# Varying a nanobody against a helix-turn-helix regulator

The target is a bacterial helix-turn-helix transcriptional regulator.

Target sequence: MQRNRRPSLQTLRVLAALAERPRDWLYGLEIAERTALKSGSLYPILIRCAERGLLESQWLDPIEPGRPPRHAYRILPAGIRALEEAGGSSAPTTNPITSSREYFA

Starting nanobody, numbered sequentially along the chain: EVQLVESGGGLVQPGGSLRLSCAASGFTSELIYVIGWVRRAPGKGEELVARISVITGYTSYADSVKGRFTISADISKNTAYLQMNSLRVEDTAVYYCARGPPSGDGTVSGFEYWGQGTLVTVSS

Here is the predicted structure of the unmutated complex.
């Protein structure tokens, strides 16, 4: 089994932004804001990630009535896995977190 | 061994400022994580007051602290900061640093690692 190449830093920023709200559909403008990427960099990444099955897109109506549908994006399980593999943190040793009883005493 | 250690808490007068630090050690993830500051005041539940996605630099804040608190991260020092300005008596709480994956959706339940907490008391 060949290992996947580590995604670029810009790609990791896009995947991370989507993974933080994994159930939500985000428009490109919101992704650009969260990643600090310009549209010329962002949309090729979104297209490439969708082609690789890391995220999906669909047309959704915007919140503002009367505006045309726009592409929205959501991370897929493969995208979450790619992000975790790039981070190398999938199995850190857990420290004892303060028990719930002592956590907020 | 992984650890988060908070520092910078203490007693401060209303209107004052404090800077909390959260030093991380023992982690293998380099950029792909979220740091949050969660506070708990006496008789109240947990409140996620500030959050930063380290790889994007994107920040978000609870409405109760917007404009007064600023979260930041210094990747080279493995340290996150919470600058707290214009402090109010209502900000009195134990402040916990927390860390988790981006896929934890940024809620308190999504954090995997927690520090011991640092007490901030805002009182005349």
């Amino acid at each position: 089994m060949q290992r996947n190449r580590r995604p670029s830093l810009q790609t990791l920023r896009v995947l991370a932004a989507l993974a933080e709200r994994p159930r939500d559909w985000l428009y490109g403008l919101e992704i650009a804001e969260r990643t600090a990427l310009k549209s010329g960099s962002l949309y090729p990444i979104l297209i490439r990630c969708a082609e690789r099955g890391l995220l999906e897109s669909q047309w959704l109506d915007p919140i503002e009535p009367g505006r045309p549908p726009r592409h929205a994006y959501r991370i897929l399980p493969a995208g979450i896995r790619a992000l975790e593999e790039a981070g190398g943190s999938s199995a850190p040793t857990t420290n004892p977190i303060t028990s719930s009883r002592e956590y907020f005493a | 061994e992984v650890q988060l250690v908070e520092s910078g808490g203490g007693l401060v007068q209303p209107g004052g400022s404090l800077r909390l630090s959260c030093a991380a050690s023992g982690f293998t993830s380099e950029l792909i994580y979220v740091i949050g500051w969660v506070r708990r005041a006496p008789g109240k539940g947990e409140e996620l007051v500030a959050r930063i996605s380290v790889i994007t630099g994107y920040t978000s804040y609870a409405d109760s602290v917007k404009g007064r608190f600023t979260i930041s991260a210094d990747i080279s020092k493995n340290t996150a900061y919470l600058q707290m300005n214009s402090l109010r008596v209502e900000d009195t709480a134990v402040y916990y640093c927390a860390r988790g994956p981006p896929s934890g959706d940024g809620t308190v339940s999504g954090f995997e690692y927690w520090g011991q907490g640092t007490l901030v008391t805002v009182s005349s």

Every structure and every shift in binding described here is a prediction, not a measurement.

## 1. P102G

P102, in the binder's CDR3 loop, rests against target residues A16 and L83. Changing it to glycine is predicted to diminish binding, so the starting design remains the current lead. The variant cannot be placed reliably on the target. Glycine probably gives up both the nonpolar contact and the stiffness that proline's ring supplies.

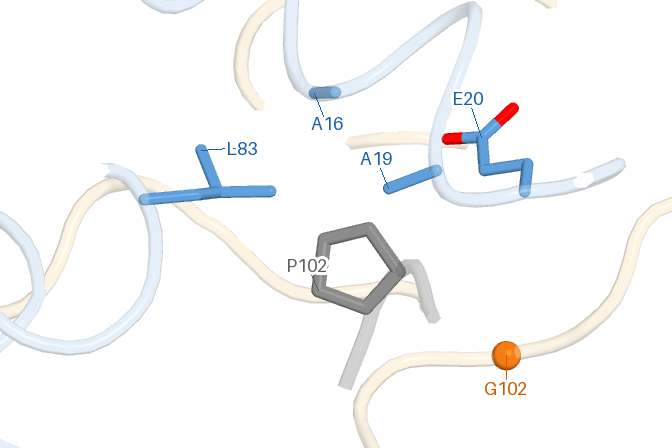
P102G overlaid on the earlier pose, with the old side chain in gray, the new residue in orange and target A16, A19, E20 and L83 in blue. In every panel, a dashed line is a polar contact in that particular model; only those that persist from model to model count as bonds in the text.

## 2. D105G

Further along CDR3, D105 grazes the target's E20 and P22. With glycine here, the design is a better predicted binder and becomes the current lead. G105 only brushes E20, the binder shifts, and its R51 loses close packing against E20. The gain may come from removing a negative charge near that glutamate.

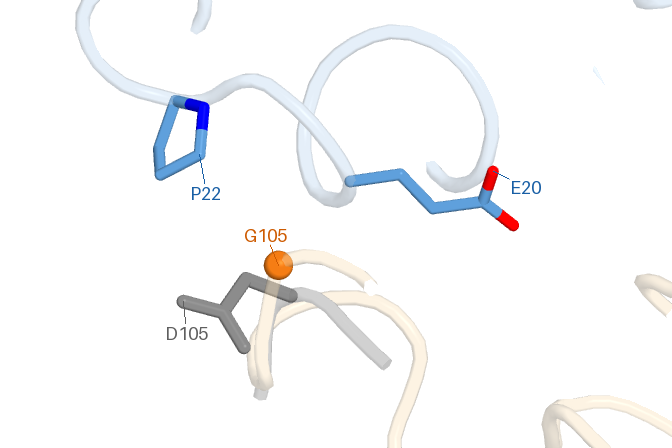
D105G beside target E20 and P22.

## 3. I55W

I55 in CDR2 nestles against L9, L12 and R13 on a target helix. Tryptophan takes its place, and the predicted effect is strongly negative. No dependable binding position emerges. Both side chains are hydrophobic, so the likely problem is size: a patch that suits isoleucine may have no room for an indole ring.

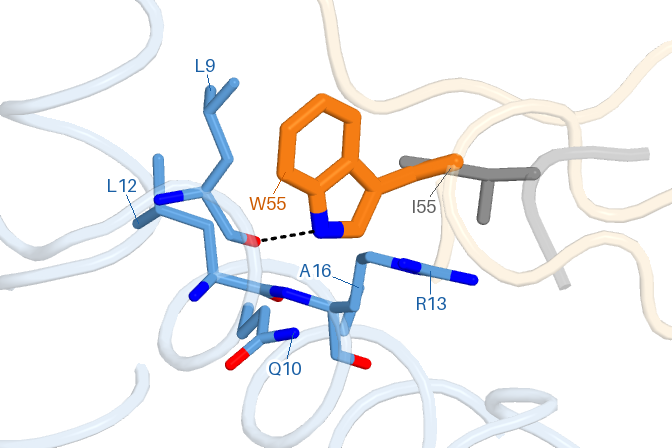
I55W among target L9, Q10, L12, R13 and A16.

## 4. S103Y

This step puts tyrosine at S103, a CDR3 residue that skims target A19, I80 and E84. Predicted binding is essentially unchanged, and serine stays. The ring lies against target I80, L83 and E84, while the binder moves and its R51 regains packing with E20. The added contact brings no evident benefit.

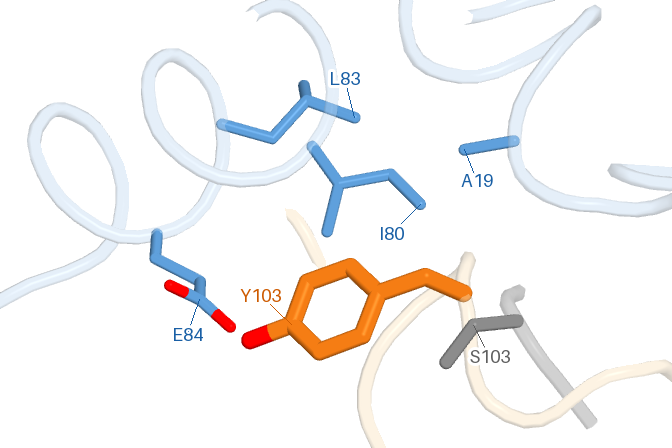
S103Y with target A19, I80, L83 and E84.

## 5. S53K

S53 in CDR2 forms a hydrogen bond with target E20. Lysine in its place makes a far poorer predicted binder, with no convincing placement on the target. A positive charge next to glutamate looks attractive, but lysine may be too long to pair with it from here, leaving a charge crowded into the interface.

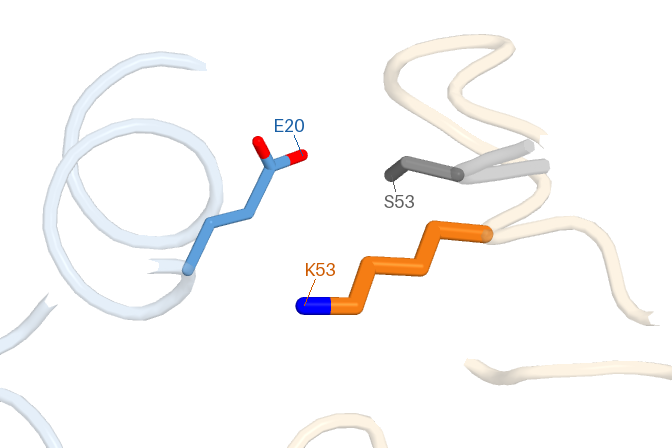
S53K next to target E20.

## 6. S103V

Valine now replaces the binder's S103, which lightly touches target A19, I80 and E84. The predicted effect is neutral, so the current lead stands. V103 meets target I80, but the binder shifts and its P102 loses contact with E20. With serine, tyrosine and valine faring alike, this position seems tolerant.

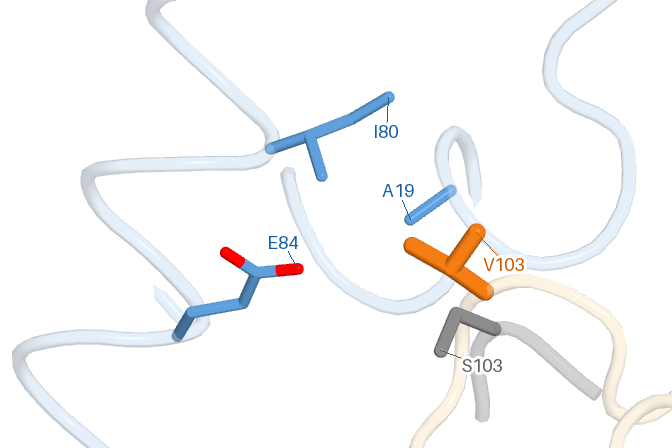
S103V near target A19, I80 and E84.

## 7. T56D

T56 in CDR2 sits against target R13 and T35 and hydrogen-bonds to the backbone of R34. Aspartate here is predicted to diminish binding sharply, and the binder's position becomes uncertain. Despite the nearby arginines, a carboxylate may fit poorly: it is costly to strip of water and cannot donate a hydrogen bond as a hydroxyl can.

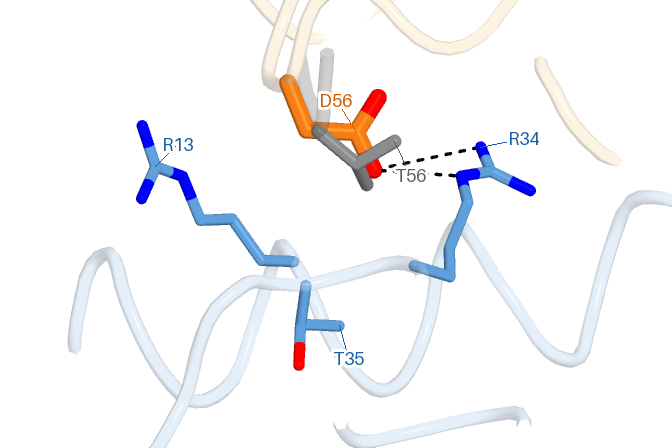
T56D with target R13, R34 and T35.

## 8. E30N

In CDR1, E30 leans on target G87. The predicted effect of changing it to asparagine is positive, and E30N joins D105G in the current lead. In an adjusted pose, N30 keeps the contact and adds a hydrogen bond to the G87 backbone. A short, neutral amide probably suits this helix end better than a carboxylate.

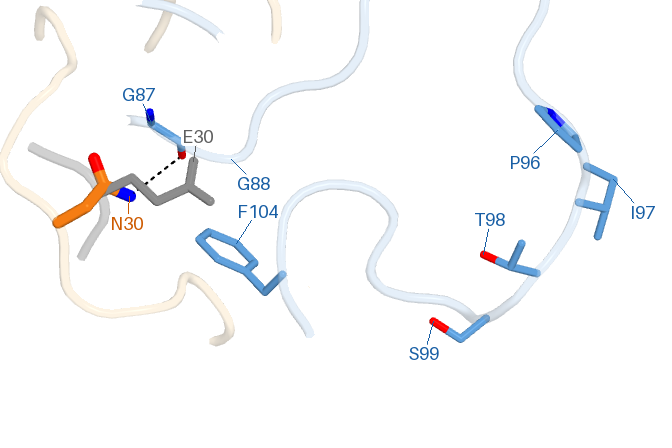
E30N with target G87, G88 and nearby residues including P96 and F104.

## 9. S53W

The binder's S53, hydrogen-bonded to target E20, is changed to tryptophan. The result is a much poorer predicted binder and is set aside. It has no trustworthy modelled arrangement. The hydroxyl is gone, and the large, rigid ring plausibly crowds the target helix.

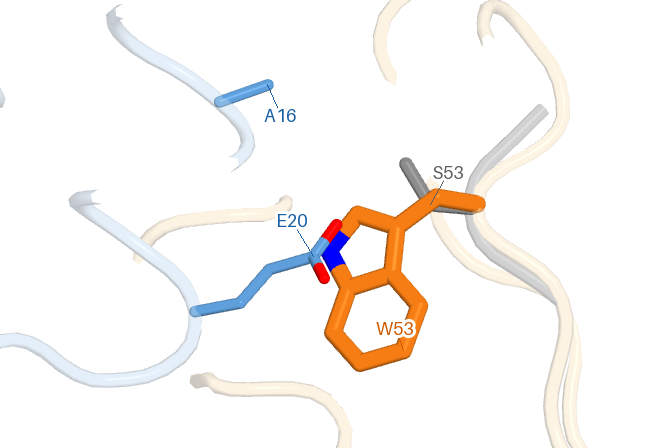
S53W overlaid on the earlier pose, beside target A16 and E20.

## 10. N30R

Arginine replaces the binder's N30, which touches target G87 and bonds to its backbone. Predicted binding stays about level, and asparagine is retained. R30 finds no lasting partner, but the binder shifts so that its S29 meets G87. That may compensate, or losing glutamate's charge may have mattered more in step 8 than gaining the hydrogen bond.

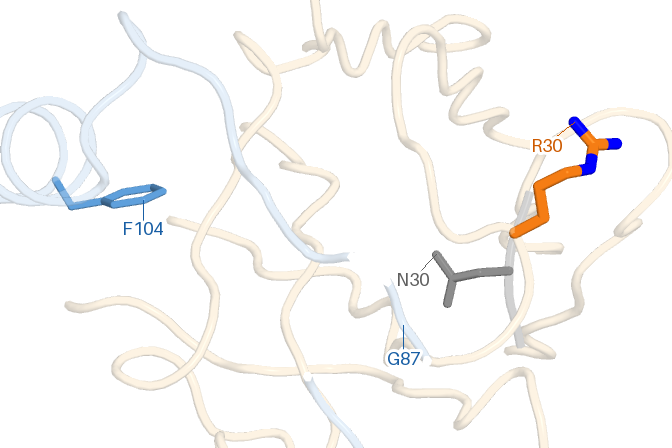
N30R with target G87 and F104.

## 11. T28I

T28 in CDR1 has no consistent contact with the target. Swapping it for isoleucine is predicted to diminish binding, so threonine stays. I28 has no regular partner either, although the pose moves and the binder's Y58 gains a hydrogen bond to target R34. These contacts do not explain the loss.

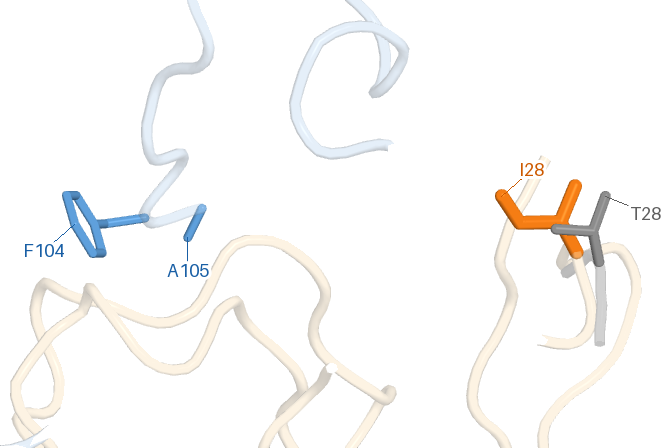
T28I with target F104 and A105.

## 12. V34N

V34 in CDR1 only just reaches target E20. Asparagine at this position is predicted to boost binding, and the change enters the current lead. The binder resettles with N34 hydrogen-bonded to E20. The likely reason is that an amide offers the carboxylate a donor, where valine offered only methyl groups.

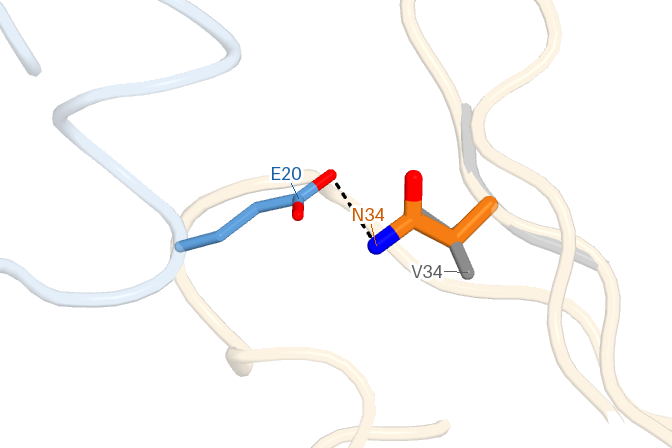
V34N beside target E20, with the old binder overlaid on the new pose.

## 13. R51N

R51 in CDR2 forms a salt bridge with target E20 but also lies near the positively charged target R34. Changing it to asparagine makes little predicted difference, and arginine is kept. In the shifted pose, N51 scarcely reaches E20. Losing an attraction and relieving a repulsion may roughly cancel.

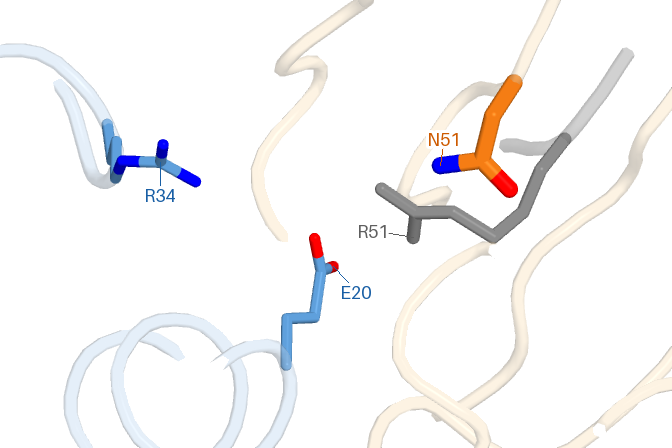
R51N with target E20 and R34.

## 14. Y58E

Y58 in CDR2 lies against target R34, and this step makes it glutamate. The predicted effect is strongly negative, with no well-defined complex. Although glutamate could in principle pair with arginine, the broad aromatic surface seems more useful here. The new charge may also be repelled by target E20 and E33.

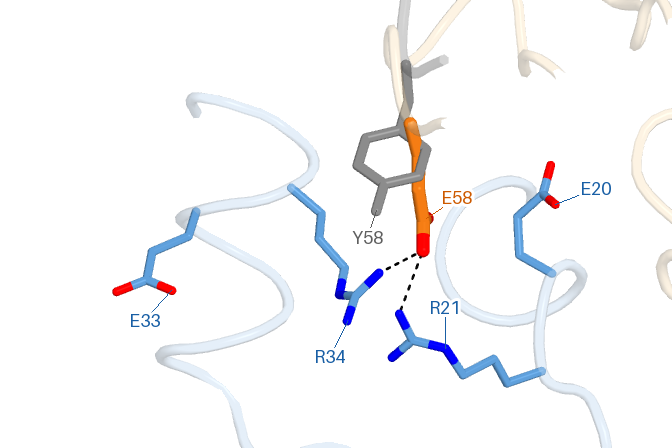
Y58E among target E20, R21, E33 and R34.

## 15. N34T

Threonine replaces the binder's N34, a hydrogen-bond partner of target E20. This variant is a far poorer predicted binder. T34 makes only glancing contact with E20, perhaps because its hydroxyl has less reach than the amide. Elsewhere, binder S53 bonds to E20 and binder R40 engages target F104, so the contacts only partly explain so large a loss.

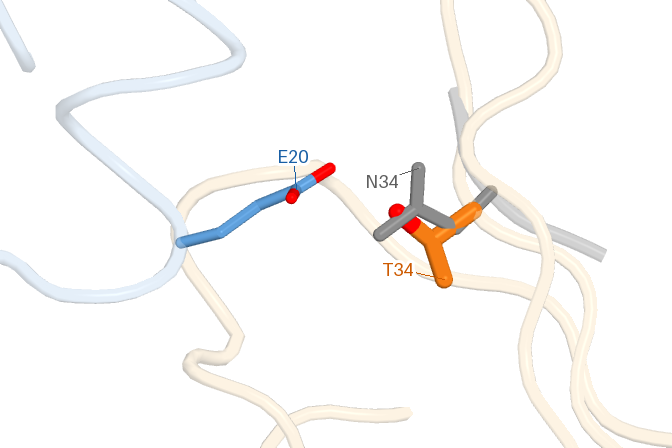
N34T next to target E20.

## 16. N34D

The same N34, with its hydrogen bond to target E20, now becomes aspartate. The change is predicted to diminish binding greatly, and asparagine stays. No reliable pose is found. Aspartate is almost the same shape, which points to chemistry: a donor has become a negative charge facing another negative charge.

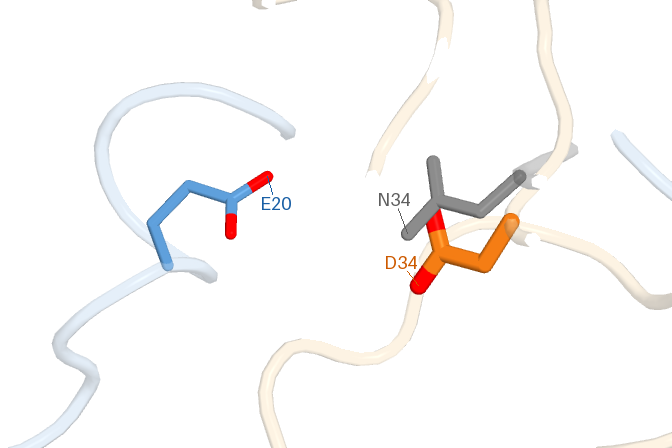
N34D next to target E20.

## 17. I32L

I32 in CDR1 fits against target L12, L83, A86 and G87. Its isomer leucine gives a poorer predicted binder and is not kept. L32 touches the same residues from a shifted pose, so the partners alone do not explain the result. Isoleucine's branching may simply match this nonpolar patch more closely.

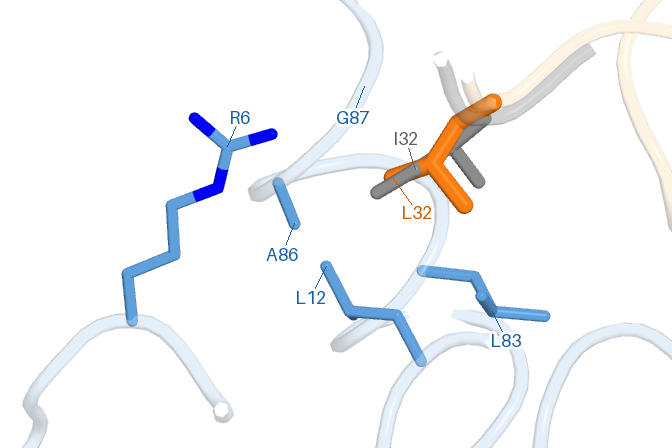
I32L among target R6, L12, L83, A86 and G87.

## 18. S53L

In the current lead, the binder's S53 makes only faint contact with target E20. Leucine is substituted, the predicted effect is positive, and the change is carried forward. L53 settles against target A16 and E20, and a shift brings binder R40 against target F104.

Leucine may fill space without lysine's charge or tryptophan's bulk. Context could matter too: those changes were tried before N34 was present, when serine still had a hydrogen bond to lose.

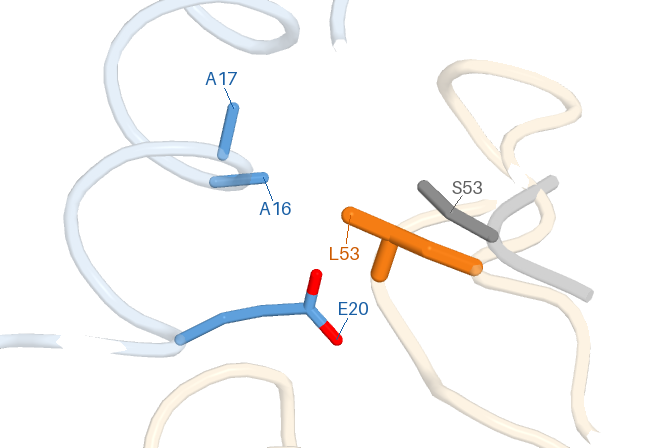
S53L with target A16, A17 and E20.

## 19. T56S

Serine replaces the binder's T56, which contacts target R13 and T35 and bonds to the R34 backbone. Predicted binding is about the same, so threonine remains. S56 only brushes those residues, while the backbone of binder I55 gains a hydrogen bond to target R13, possibly compensating. A small, neutral side chain seems acceptable where aspartate is not.

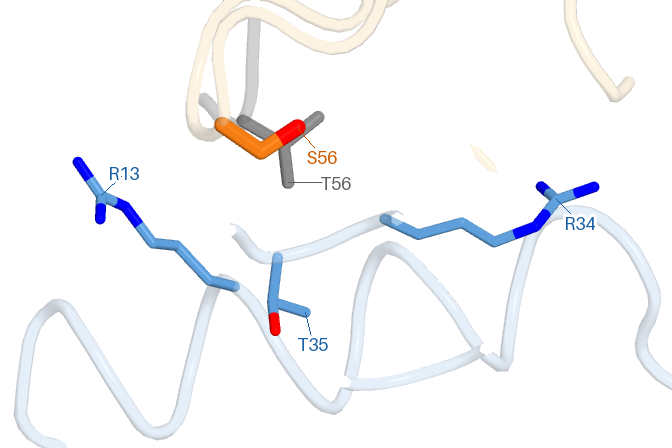
T56S with target R13, R34 and T35.

## The best design and what the target favors

The best design overall comes from step 18 and carries E30N/V34N/S53L/D105G. It is a far better predicted binder than the start, though its modelled interface is only moderately confident.

Final sequence: EVQLVESGGGLVQPGGSLRLSCAASGFTSNLIYNIGWVRRAPGKGEELVARILVITGYTSYADSVKGRFTISADISKNTAYLQMNSLRVEDTAVYYCARGPPSGGGTVSGFEYWGQGTLVTVSS

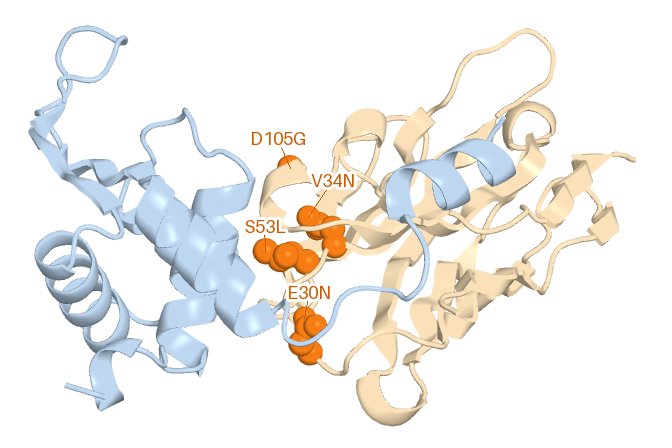
The final complex, with the target in pale blue, the binder in pale orange and the side chains that differ from the start as orange spheres.

The predictions favor closely fitted nonpolar side chains against the target's helices. On the binder, that means I32 for the patch around target L12 and L83, I55 for L9, L12 and R13, and L53 and P102 for A16. Fit seems to matter more than bulk, since tryptophan at 53 or 55 fares far worse and even leucine at 32 loses ground.

Around target E20, the predictions favor asparagine at binder position 34, over valine and especially over threonine or aspartate, and glycine over aspartate at 105. Near target R13 and R34, they favor a small hydroxyl side chain at 56 and tyrosine at 58. By target G87, asparagine or arginine at 30 is preferred to glutamate. Binder positions 51 and 103 tolerate the changes tried. The binder's V2, R40, E46, Y96, Y113 and W114 also meet the target's C-terminal stretch from P92 to F104, but their importance is untested.

The changes to avoid, on these predictions, are acids at binder positions 34, 56 and 58, lysine at 53, glycine at 102 and, for unclear reasons, isoleucine at 28. An opposite charge nearby is not reason enough to add a charged residue: the modelled interface responds better to neutral hydrogen-bond donors and hydrophobic side chains of matching shape.